Student: An aspartate in one loop of this target sits between arginines from the antibody's heavy and light chains. The target is the galactitol-specific phosphotransferase enzyme IIB component from Eubacteriaceae, and the binder is an Fv.

Target sequence: MKTVLVACGAAVATSTVVAKKIEKIASENGVELKTVQAKASEVAQKAAEIKPDIIVCTCQLEGDVDIPVMNGRSFLTGINLQKTTGELLEILRG

Starting Fv: VH: QVQLVQSGAEVKKPGASVKVSCKASGYGFTVYAIHWVRQAPGQGLEWMGYINPNWDTAKYAQNFQDRVTMTRDTSISTAYMELSRLRSDDTAVYYCARRDGVFLPGRRYYWGQGTTVTVSS VL: DIVMSQSPSSLSASVGDRVTITCKSSQSIFDKYYGKYRLAWYQQKPGKSPKLLIYWASSRASGVPDRFSGSGSGTDFTLTISSLQPEDFATYYCQQSYSGTTFGQGTKLEIK

This is the structural model for those sequences.
């Protein structure tokens, strides 16, 4: 079971859209995962608590986050979605 | 497997700039920060900064803040470090490095092979 | 920037000796979210890139022999090699990653 922390700026609804997209991608590709949502400002604390395999964030995070961080905007816009999906699956399967 | 391959040695004159490249393979390039560290002959390691490839954002060590620029090209999985207004004391081996995520057991640091930059008149 | 002070700057020892290298930070490097110190130790041999030995002050990196151990709290940290082997003669660096990154000046370990 892999854990994905989905983080967005102020708009909580955006993180839900991204999380559901990731869950659908994982289901379609036979990957078992759990998503957890947080505000970008809470990422460091939340990551320490849940120890995710990857962070998917739609906004810039401050500092060097010692966990893989993926740009989640592709899941909202569709731009570069195929490349981003491939990178996500590579990390989740690895 | 994770690899970081750097550009070749450079000889520069004082006042010039140098741009060192670091090509990453074996992992999703945009998801890990790339750190830059240098080592002058006979001296210790000196951290220069890092870049977060996701948003092309960087943090620089205070000593380099006004002379260093770190960039990346995600289409070729390559990070760059450019140091301007070179001085003779910038002669060093320049390394790029990436570390594993904090929750991985047996955490590793992956280093490039180093790029020798010589600054002389 | 956080200053990392290592001592000694060099030392000579024989195969089989127990060696202790110390490192002090100029301020706290404790990460309250992880409950751990952001302190690492590296080994570097001439002409080679550094190799991570210890992270989180006391955790051994993958492939690092049991004779290497790290300890410390507050601002004072120690790398111990319990029984030196021929391959352990190298330069050792501590590193903080709490605020940016800084390295200690290094400790050169030579064969006696």
């Amino acid at each position: 079971m892999k854990t994905v922390l989905v983080a967005c700026g102020a708009a909580v609804a955006t993180s839900t859209v991204v999380a559901k997209k990731i869950e659908k991608i994982a289901s379609e590709n036979g990957v078992e995962l759990k998503t957890v949502q947080a505000k970008a400002s809470e990422v460091a604390q939340k990551a320490a608590e849940i120890k995710p395999d990857i962070i998917v964030c739609t906004c810039q995070l401050e500092g060097d986050v010692d966990i893989p961080v993926m740009n989640g905007r592709s899941f909202l816009t569709g731009i570069n979605l195929q490349k981003t999906t491939g990178e996500l699956l590579e990390i989740l399967r690895g | 497997q994770v690899q970081l391959v750097q550009s070749g040695a450079e000889v520069k004159k004082p006042g010039a700039s140098v741009k060192v490249s670091c090509k990453a393979s074996g992992y999703g390039f945009t998801v890990y920060a790339i750190h830059w560290v240098r080592q002058a002959p006979g001296q210790g390691l000196e951290w220069m900064g890092y870049i977060n490839p996701n948003w092309d954002t960087a943090k620089y060590a205070q000593n380099f803040q006004d002379r260093v620029t770190m960039t990346r090209d995600t289409s070729i999985s390559t990070a760059y470090m450019e140091l301007s207004r070179l001085r003779s004391d910038d002669t060093a081996v320049y390394y790029c490095a990436r570390r594993d995520g904090v929750f991985l057991p047996g955490r590793r640091y992956y280093w490039g092979q180093g790029t020798t930059v010589t600054v002389s008149s | 920037d956080i200053v990392m002070s290592q001592s000694p700057s060099s030392l000579s020892a024989s195969v089989g000796d127990r060696v202790t290298i110390t490192c002090k930070s100029s301020q706290s490097i404790f990460d309250k979210y992880y409950g751990k110190y952001r302190l690492a130790w590296y080994q570097q041999k001439p002409g080679k890139s550094p190799k991570l030995l210890i992270y989180w002050a006391s955790s051994r990196a993958s492939g690092v022999p049991d004779r290497f151990s790290g300890s410390g709290s507050g601002t004072d940290f120690t790398l111990t090699i319990s029984s030196l082997q021929p391959e352990d003669f190298a330069t050792y660096y501590c590193q903080q990653s709490y605020s940016g990154t800084t390295f200690g000046q290094g400790t050169k370990l030579e064969i006696k």

Tutor: All structures and binding effects here are computed predictions, not experimental findings. Binder residues carry HC or LC for the heavy or light chain, numbered sequentially along each, and unlabelled residues belong to the target. Each candidate is made from and compared with the best design so far, the template.

Student: HC Trp55 in CDR-H2 lies against the target's Cys57, Cys59, Gln60, Val69 and Asn71. What happens to affinity with HC W55K?

Tutor: Predicted affinity falls sharply, and the template stays. No reliable bound structure emerges, but a flexible, charged lysine is probably a poor replacement for a broad ring on this uncharged patch.

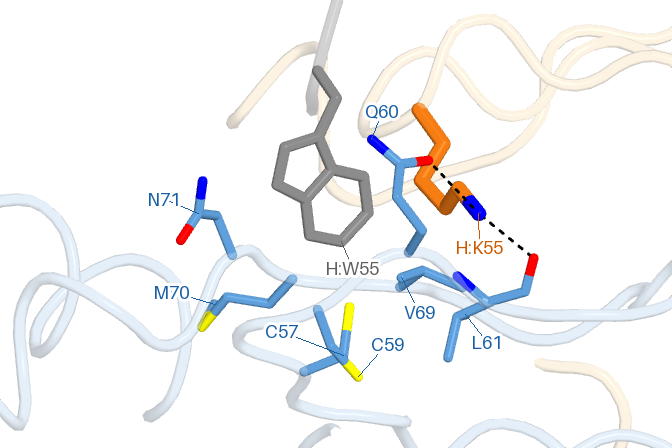
HC W55K, with the old side chain in gray, the new one in orange and target residues including Cys57, Cys59 and Val69 in blue. In every panel, a dashed line is a polar contact in that particular model; the description keeps to bonds found in a majority of the models.

Student: HC Gly101 in CDR-H3 only grazes Asp66, Ile67 and Pro68. Is HC G101P affinity-enhancing, affinity-reducing or affinity-neutral?

Tutor: Strongly affinity-enhancing in the prediction, so it becomes the template. The proline rests on Pro68, as HC Phe103 now does. HC Arg99 packs against Asp66 and HC Tyr50 shifts from Asp64 to Val65, while LC Arg38 loses its salt bridge to Asp66. Proline plausibly stiffens the loop while adding nonpolar contact.

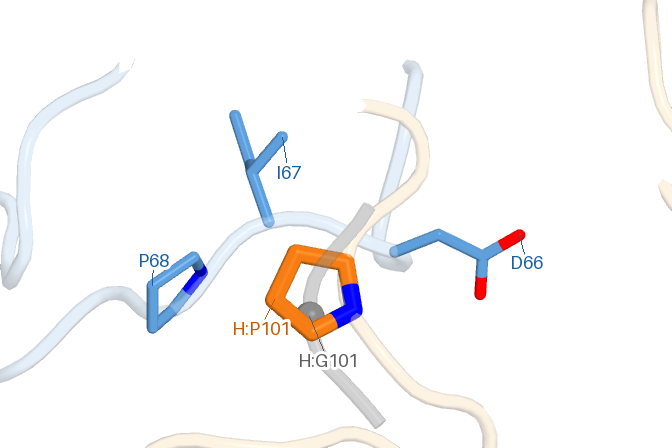
HC G101P beside target Asp66, Ile67 and Pro68.

Student: HC Tyr32 in CDR-H1 also leans on Pro68. Is the HC Y32R candidate going to bind worse?

Tutor: Yes, it is predicted to bind far worse, and it is dropped. Its placement on the target is uncertain. Aromatic rings pack well against proline, and arginine probably cannot reproduce that fit.

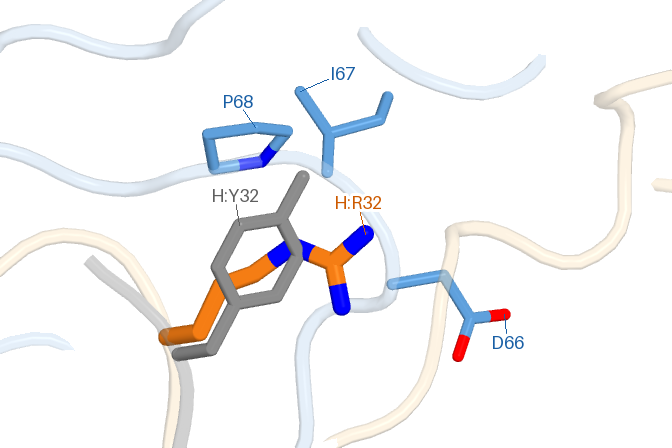
HC Y32R near target Asp66, Ile67 and Pro68.

Student: HC Val102 in CDR-H3 makes a backbone-to-backbone hydrogen bond with Asp66. True or false: HC V102P would boost affinity.

Tutor: True, computed affinity goes up greatly, and this is the new template. Proline has no backbone NH to donate, and the hydrogen bond gives way to packing on Asp64 and Ile67. HC Pro101 moves from Pro68 to Ile67, and HC Phe103 also leaves Pro68. Consecutive prolines may hold the loop in a shape worth more than the lost bond.

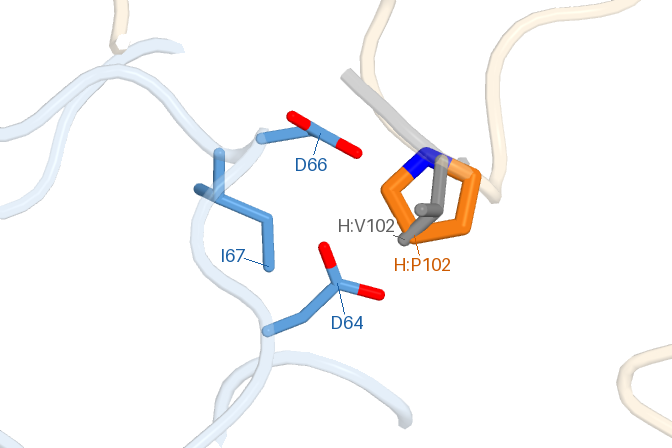
HC V102P with target Asp64, Asp66 and Ile67.

Student: With HC Pro102 now against Asp64 and Ile67, how does HC P102G compare with the template?

Tutor: It is expected to underperform badly, so proline stays. There is no dependable complex to inspect, but glycine removes the ring and frees the backbone, which fits the idea that this loop benefits from restraint.

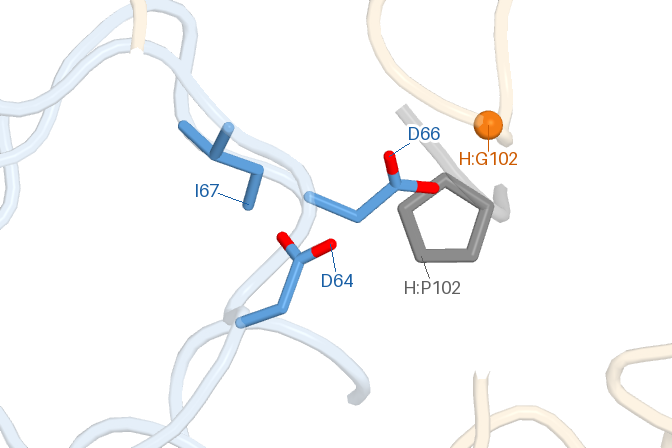
HC P102G alongside target Asp64, Asp66 and Ile67.

Student: HC Gly28 in CDR-H1 has no lasting contact with the target. What happens to affinity with HC G28V?

Tutor: Predicted affinity rises, and the substitution joins the template. Valine reaches Glu87, Glu90 and Ile91 on a target helix. It likely helps by covering the isoleucine and the nonpolar stems of the glutamates.

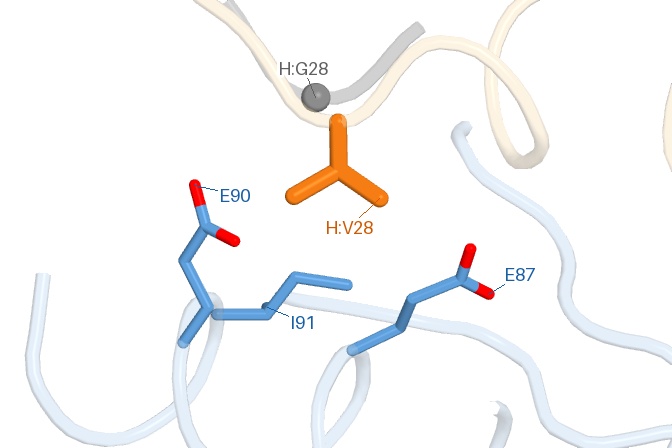
HC G28V with target Glu87, Glu90 and Ile91.

Student: Nearby, HC Val31 nestles among Ile54, Pro68, Val69, Met70 and Ile91, with a backbone hydrogen bond to Val69. How would you categorise HC V31Y?

Tutor: As strongly affinity-reducing in the model, so valine remains. Tyrosine keeps the backbone bond and adds a hydrogen bond to the Glu87 backbone, but no longer packs on Val69. HC Val28 loses Glu90 and Ile91, and HC Thr30 loses its bond to Glu87. The large ring seems to pry the loop from the helix, and new contacts elsewhere with Asp64 and Asp66 do not compensate.

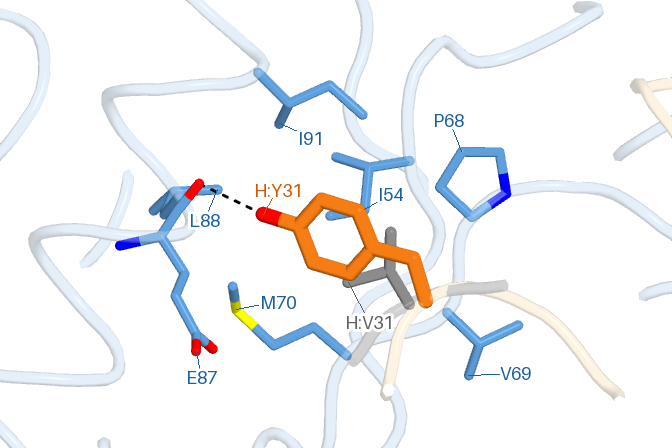
HC V31Y among target Ile54, Pro68, Val69, Met70, Glu87 and Ile91.

Student: In this template, HC Trp55 covers Cys57, Cys59, Val69 and Asn71. Will HC W55F bind worse?

Tutor: No, about equally by prediction, and the template keeps tryptophan. Phenylalanine trades Cys59 for Met70 and retains the rest. Taken with the lysine result, this suggests that the patch wants an aromatic or hydrophobic face, which need not be an indole.

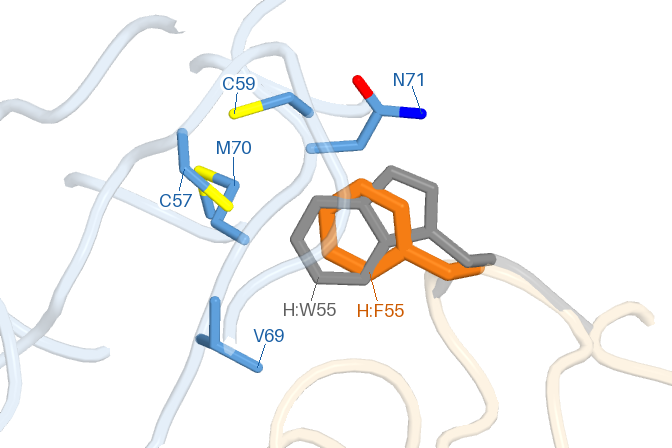
HC W55F against target Cys57, Cys59, Val69, Met70 and Asn71.

Student: HC Ala33 in CDR-H1 touches Val65. True or false: HC A33P would boost affinity.

Tutor: False; modelled affinity goes down, and alanine stays. Proline touches Val65 too, so the contacts do not explain the loss. Its backbone restraint may simply be unsuited to this position.

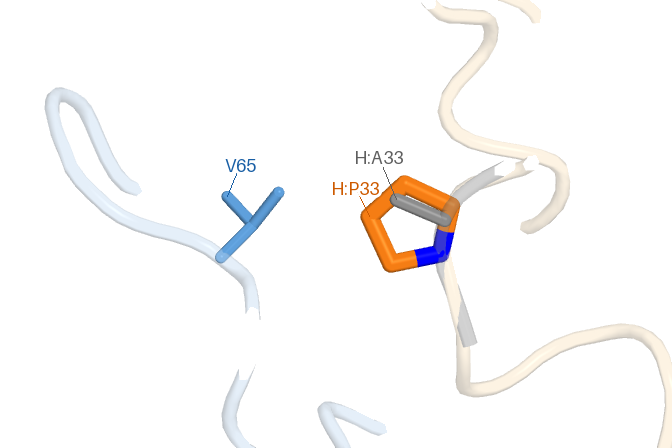
HC A33P next to target Val65.

Student: HC Asp100 in CDR-H3 only brushes Asp66. Evaluate HC D100Y against the template.

Tutor: It is predicted to underperform by a wide margin and is set aside. Tyrosine hardly reaches Asp66 either, but HC Val31 loses Ile54, HC Pro101 loses Ile67, and HC His35 loses a hydrogen bond to Asp66. The aspartate may support the arrangement of the binding loops.

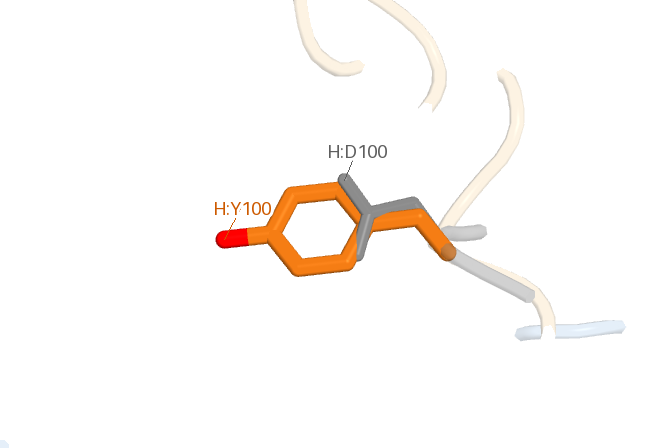
HC D100Y, with no target residue close enough to be drawn.

Student: Back to HC Pro102, resting on Asp64 and Ile67. What happens to affinity with HC P102A?

Tutor: Computed affinity falls, so the template is unchanged. Alanine sits on Asp66 and restores the backbone hydrogen bond, and LC Arg38 again pairs with Asp66. However, HC His35 loses its bond to that aspartate, HC Arg99 stops packing on it, and HC Pro101 leaves Ile67. Proline's shape again appears to matter more than the backbone bond.

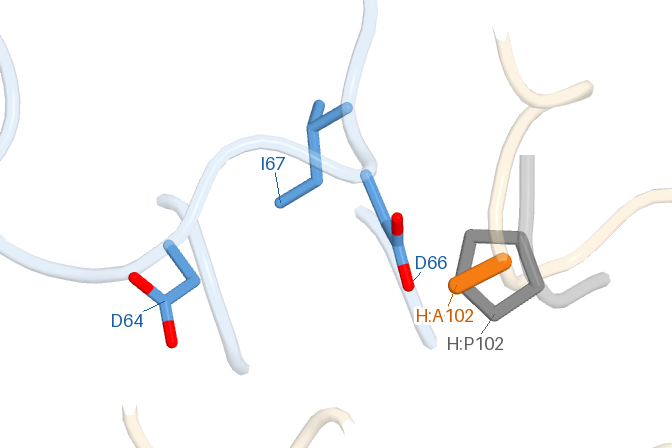
HC P102A near target Asp64, Asp66 and Ile67.

Student: HC Arg107 in CDR-H3 forms a salt bridge with Asp66. Which category fits HC R107K?

Tutor: Affinity-neutral, as predicted, and arginine is retained. Lysine makes no persistent target contact, so this particular bridge looks dispensable, at least while the positive charge remains near the acidic loop.

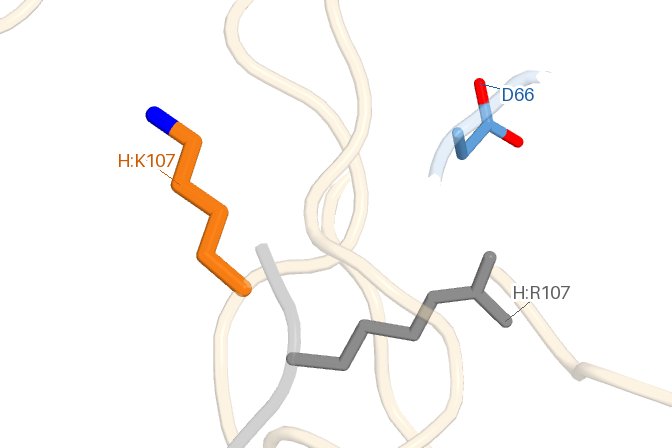
HC R107K with target Asp66.

Student: Starting from that same bridge between HC Arg107 and Asp66, is HC R107Y going to bind worse?

Tutor: Yes, the prediction is worse, so it is not kept. Tyrosine hydrogen-bonds to Asp66, and its neighbours rearrange. HC Tyr50 and LC Arg38 gain polar contacts and HC Pro102 swaps Ile67 for Asp66, while the HC His35 bond and HC Arg99 packing at Asp66 disappear. Since lysine is tolerated, the likely cost is the lost charge or the bulky ring.

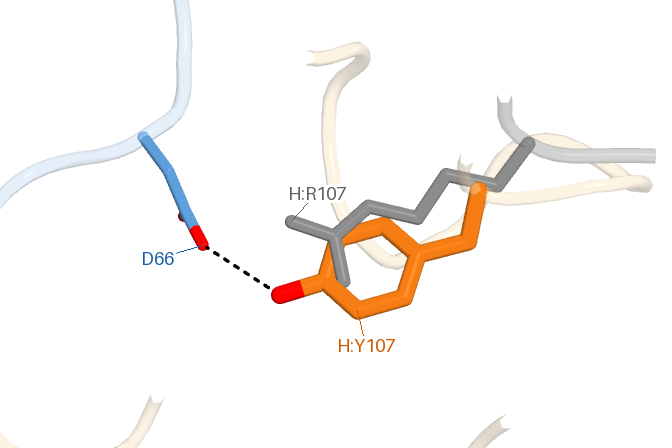
HC R107Y beside target Asp66.

Student: HC Phe103 in CDR-H3 lies against Lys51, Pro52 and Ile67. True or false: HC F103Y would boost affinity.

Tutor: False; expected affinity stays level, and phenylalanine remains. Tyrosine keeps those contacts, adds Ala47 and hydrogen-bonds to the Pro52 backbone. That bond may only repay the cost of taking the hydroxyl out of water.

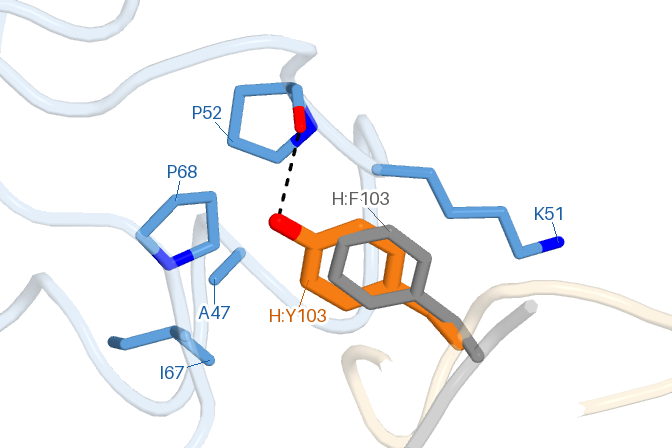
HC F103Y among target Ala47, Lys51, Pro52 and Ile67.

Student: LC Tyr34 in CDR-L1 rests on Ala48, in a target helix. How does LC Y34N compare with the template?

Tutor: It probably underperforms, going by the model, so tyrosine stays. Asparagine still touches Ala48, but HC Asn54 loses Met70, HC Pro102 loses Ile67 and HC Phe103 loses Pro52. The ring may act as a prop that helps seat the heavy chain.

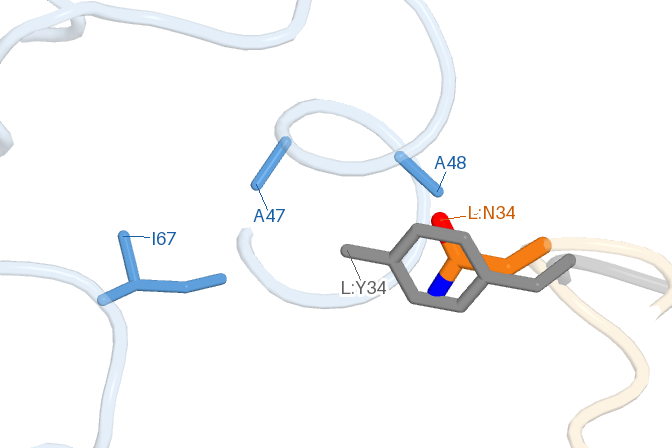
LC Y34N with target Ala47, Ala48 and Ile67.

Student: HC Thr30 in CDR-H1 touches Glu87 and hydrogen-bonds to it. What happens to affinity with HC T30R?

Tutor: Predicted affinity holds steady, and the template keeps threonine. Arginine forms a salt bridge with Glu87 and a hydrogen bond to Thr84, but also lies against the positively charged Lys83. Attraction and repulsion may roughly cancel.

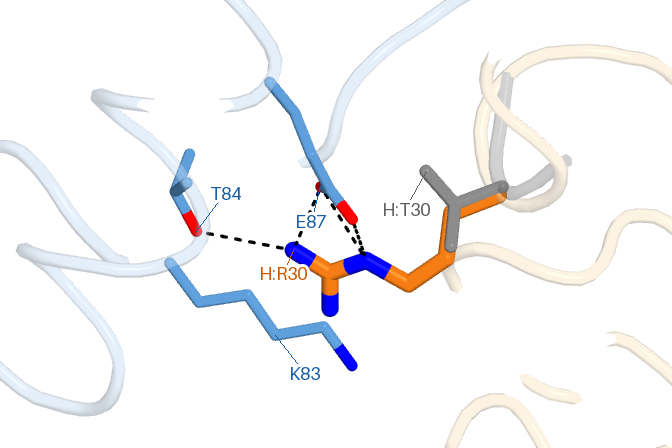
HC T30R near target Lys83, Thr84 and Glu87.

Student: HC Pro102 still contacts Asp64 and Ile67. How would you categorise HC P102Y?

Tutor: As strongly affinity-reducing in the prediction, so it is dropped. Tyrosine packs on Asp66 instead of those residues. Extra bulk apparently cannot replace proline's compact, constrained turn.

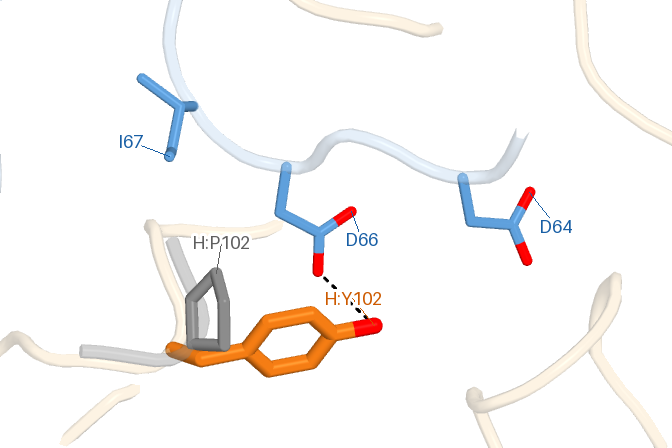
HC P102Y with target Asp64, Asp66 and Ile67.

Student: HC Thr57 in CDR-H2 leans on Gln60. Will HC T57S bind worse?

Tutor: No, it is expected to bind about equally, and threonine stays. Serine exchanges the packing for a hydrogen bond to Gln60, which suggests that either small hydroxyl side chain serves.

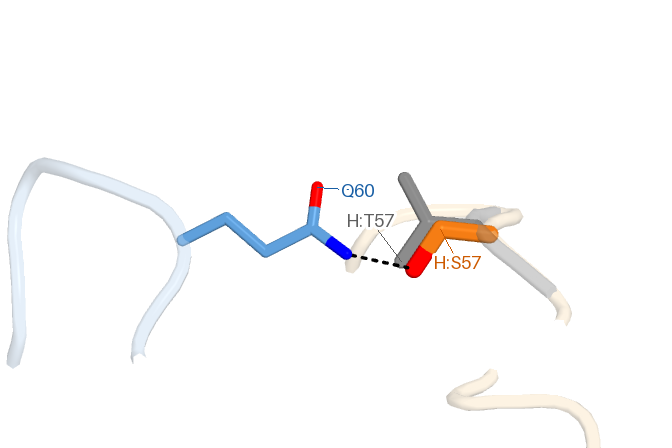
HC T57S next to target Gln60.

Student: Which design comes out best overall?

Tutor: The one carrying HC G28V + G101P + V102P. It is predicted to bind far better than the start, with a confidently modelled interface.

Its sequence is: VH: QVQLVQSGAEVKKPGASVKVSCKASGYVFTVYAIHWVRQAPGQGLEWMGYINPNWDTAKYAQNFQDRVTMTRDTSISTAYMELSRLRSDDTAVYYCARRDPPFLPGRRYYWGQGTTVTVSS VL: DIVMSQSPSSLSASVGDRVTITCKSSQSIFDKYYGKYRLAWYQQKPGKSPKLLIYWASSRASGVPDRFSGSGSGTDFTLTISSLQPEDFATYYCQQSYSGTTFGQGTKLEIK

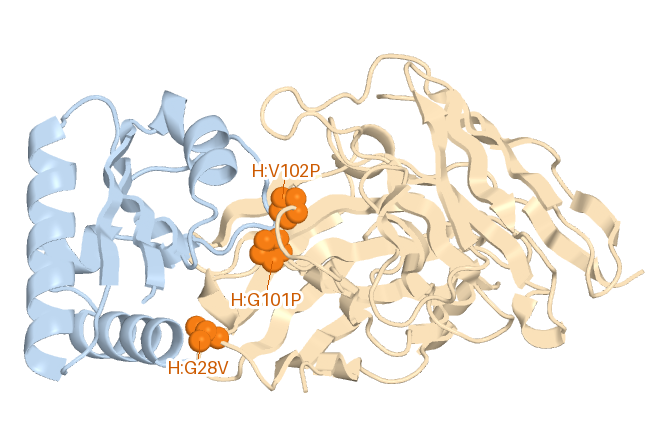
The whole final complex, with the target in pale blue, the binder in pale orange and the side chains that differ from the start as orange spheres.

Student: So what does this target want from a binder?

Tutor: The predictions favor a stiff CDR-H3 against the target loop from Asp64 to Pro68, with prolines at HC 101 and 102 and HC Asp100 kept beside them. HC His35, HC Arg99 and LC Arg38 meet that loop's aspartates, and HC 107 does best with arginine or lysine.

Around that centre, they favor compact hydrophobic side chains at HC 28 and 31, facing Ile91 and its surroundings, and aromatic rings at HC 32, 55 and 103 and LC 34. HC 30 and 57 tolerate the polar alternatives tried.

They argue against replacing the HC 32 or 55 ring with a positive charge, putting tyrosine at HC 31, 100, 102 or 107, loosening HC 102, or placing proline at HC 33. An added hydrogen bond or salt bridge does not by itself promise better predicted binding, especially when the packing around it is lost.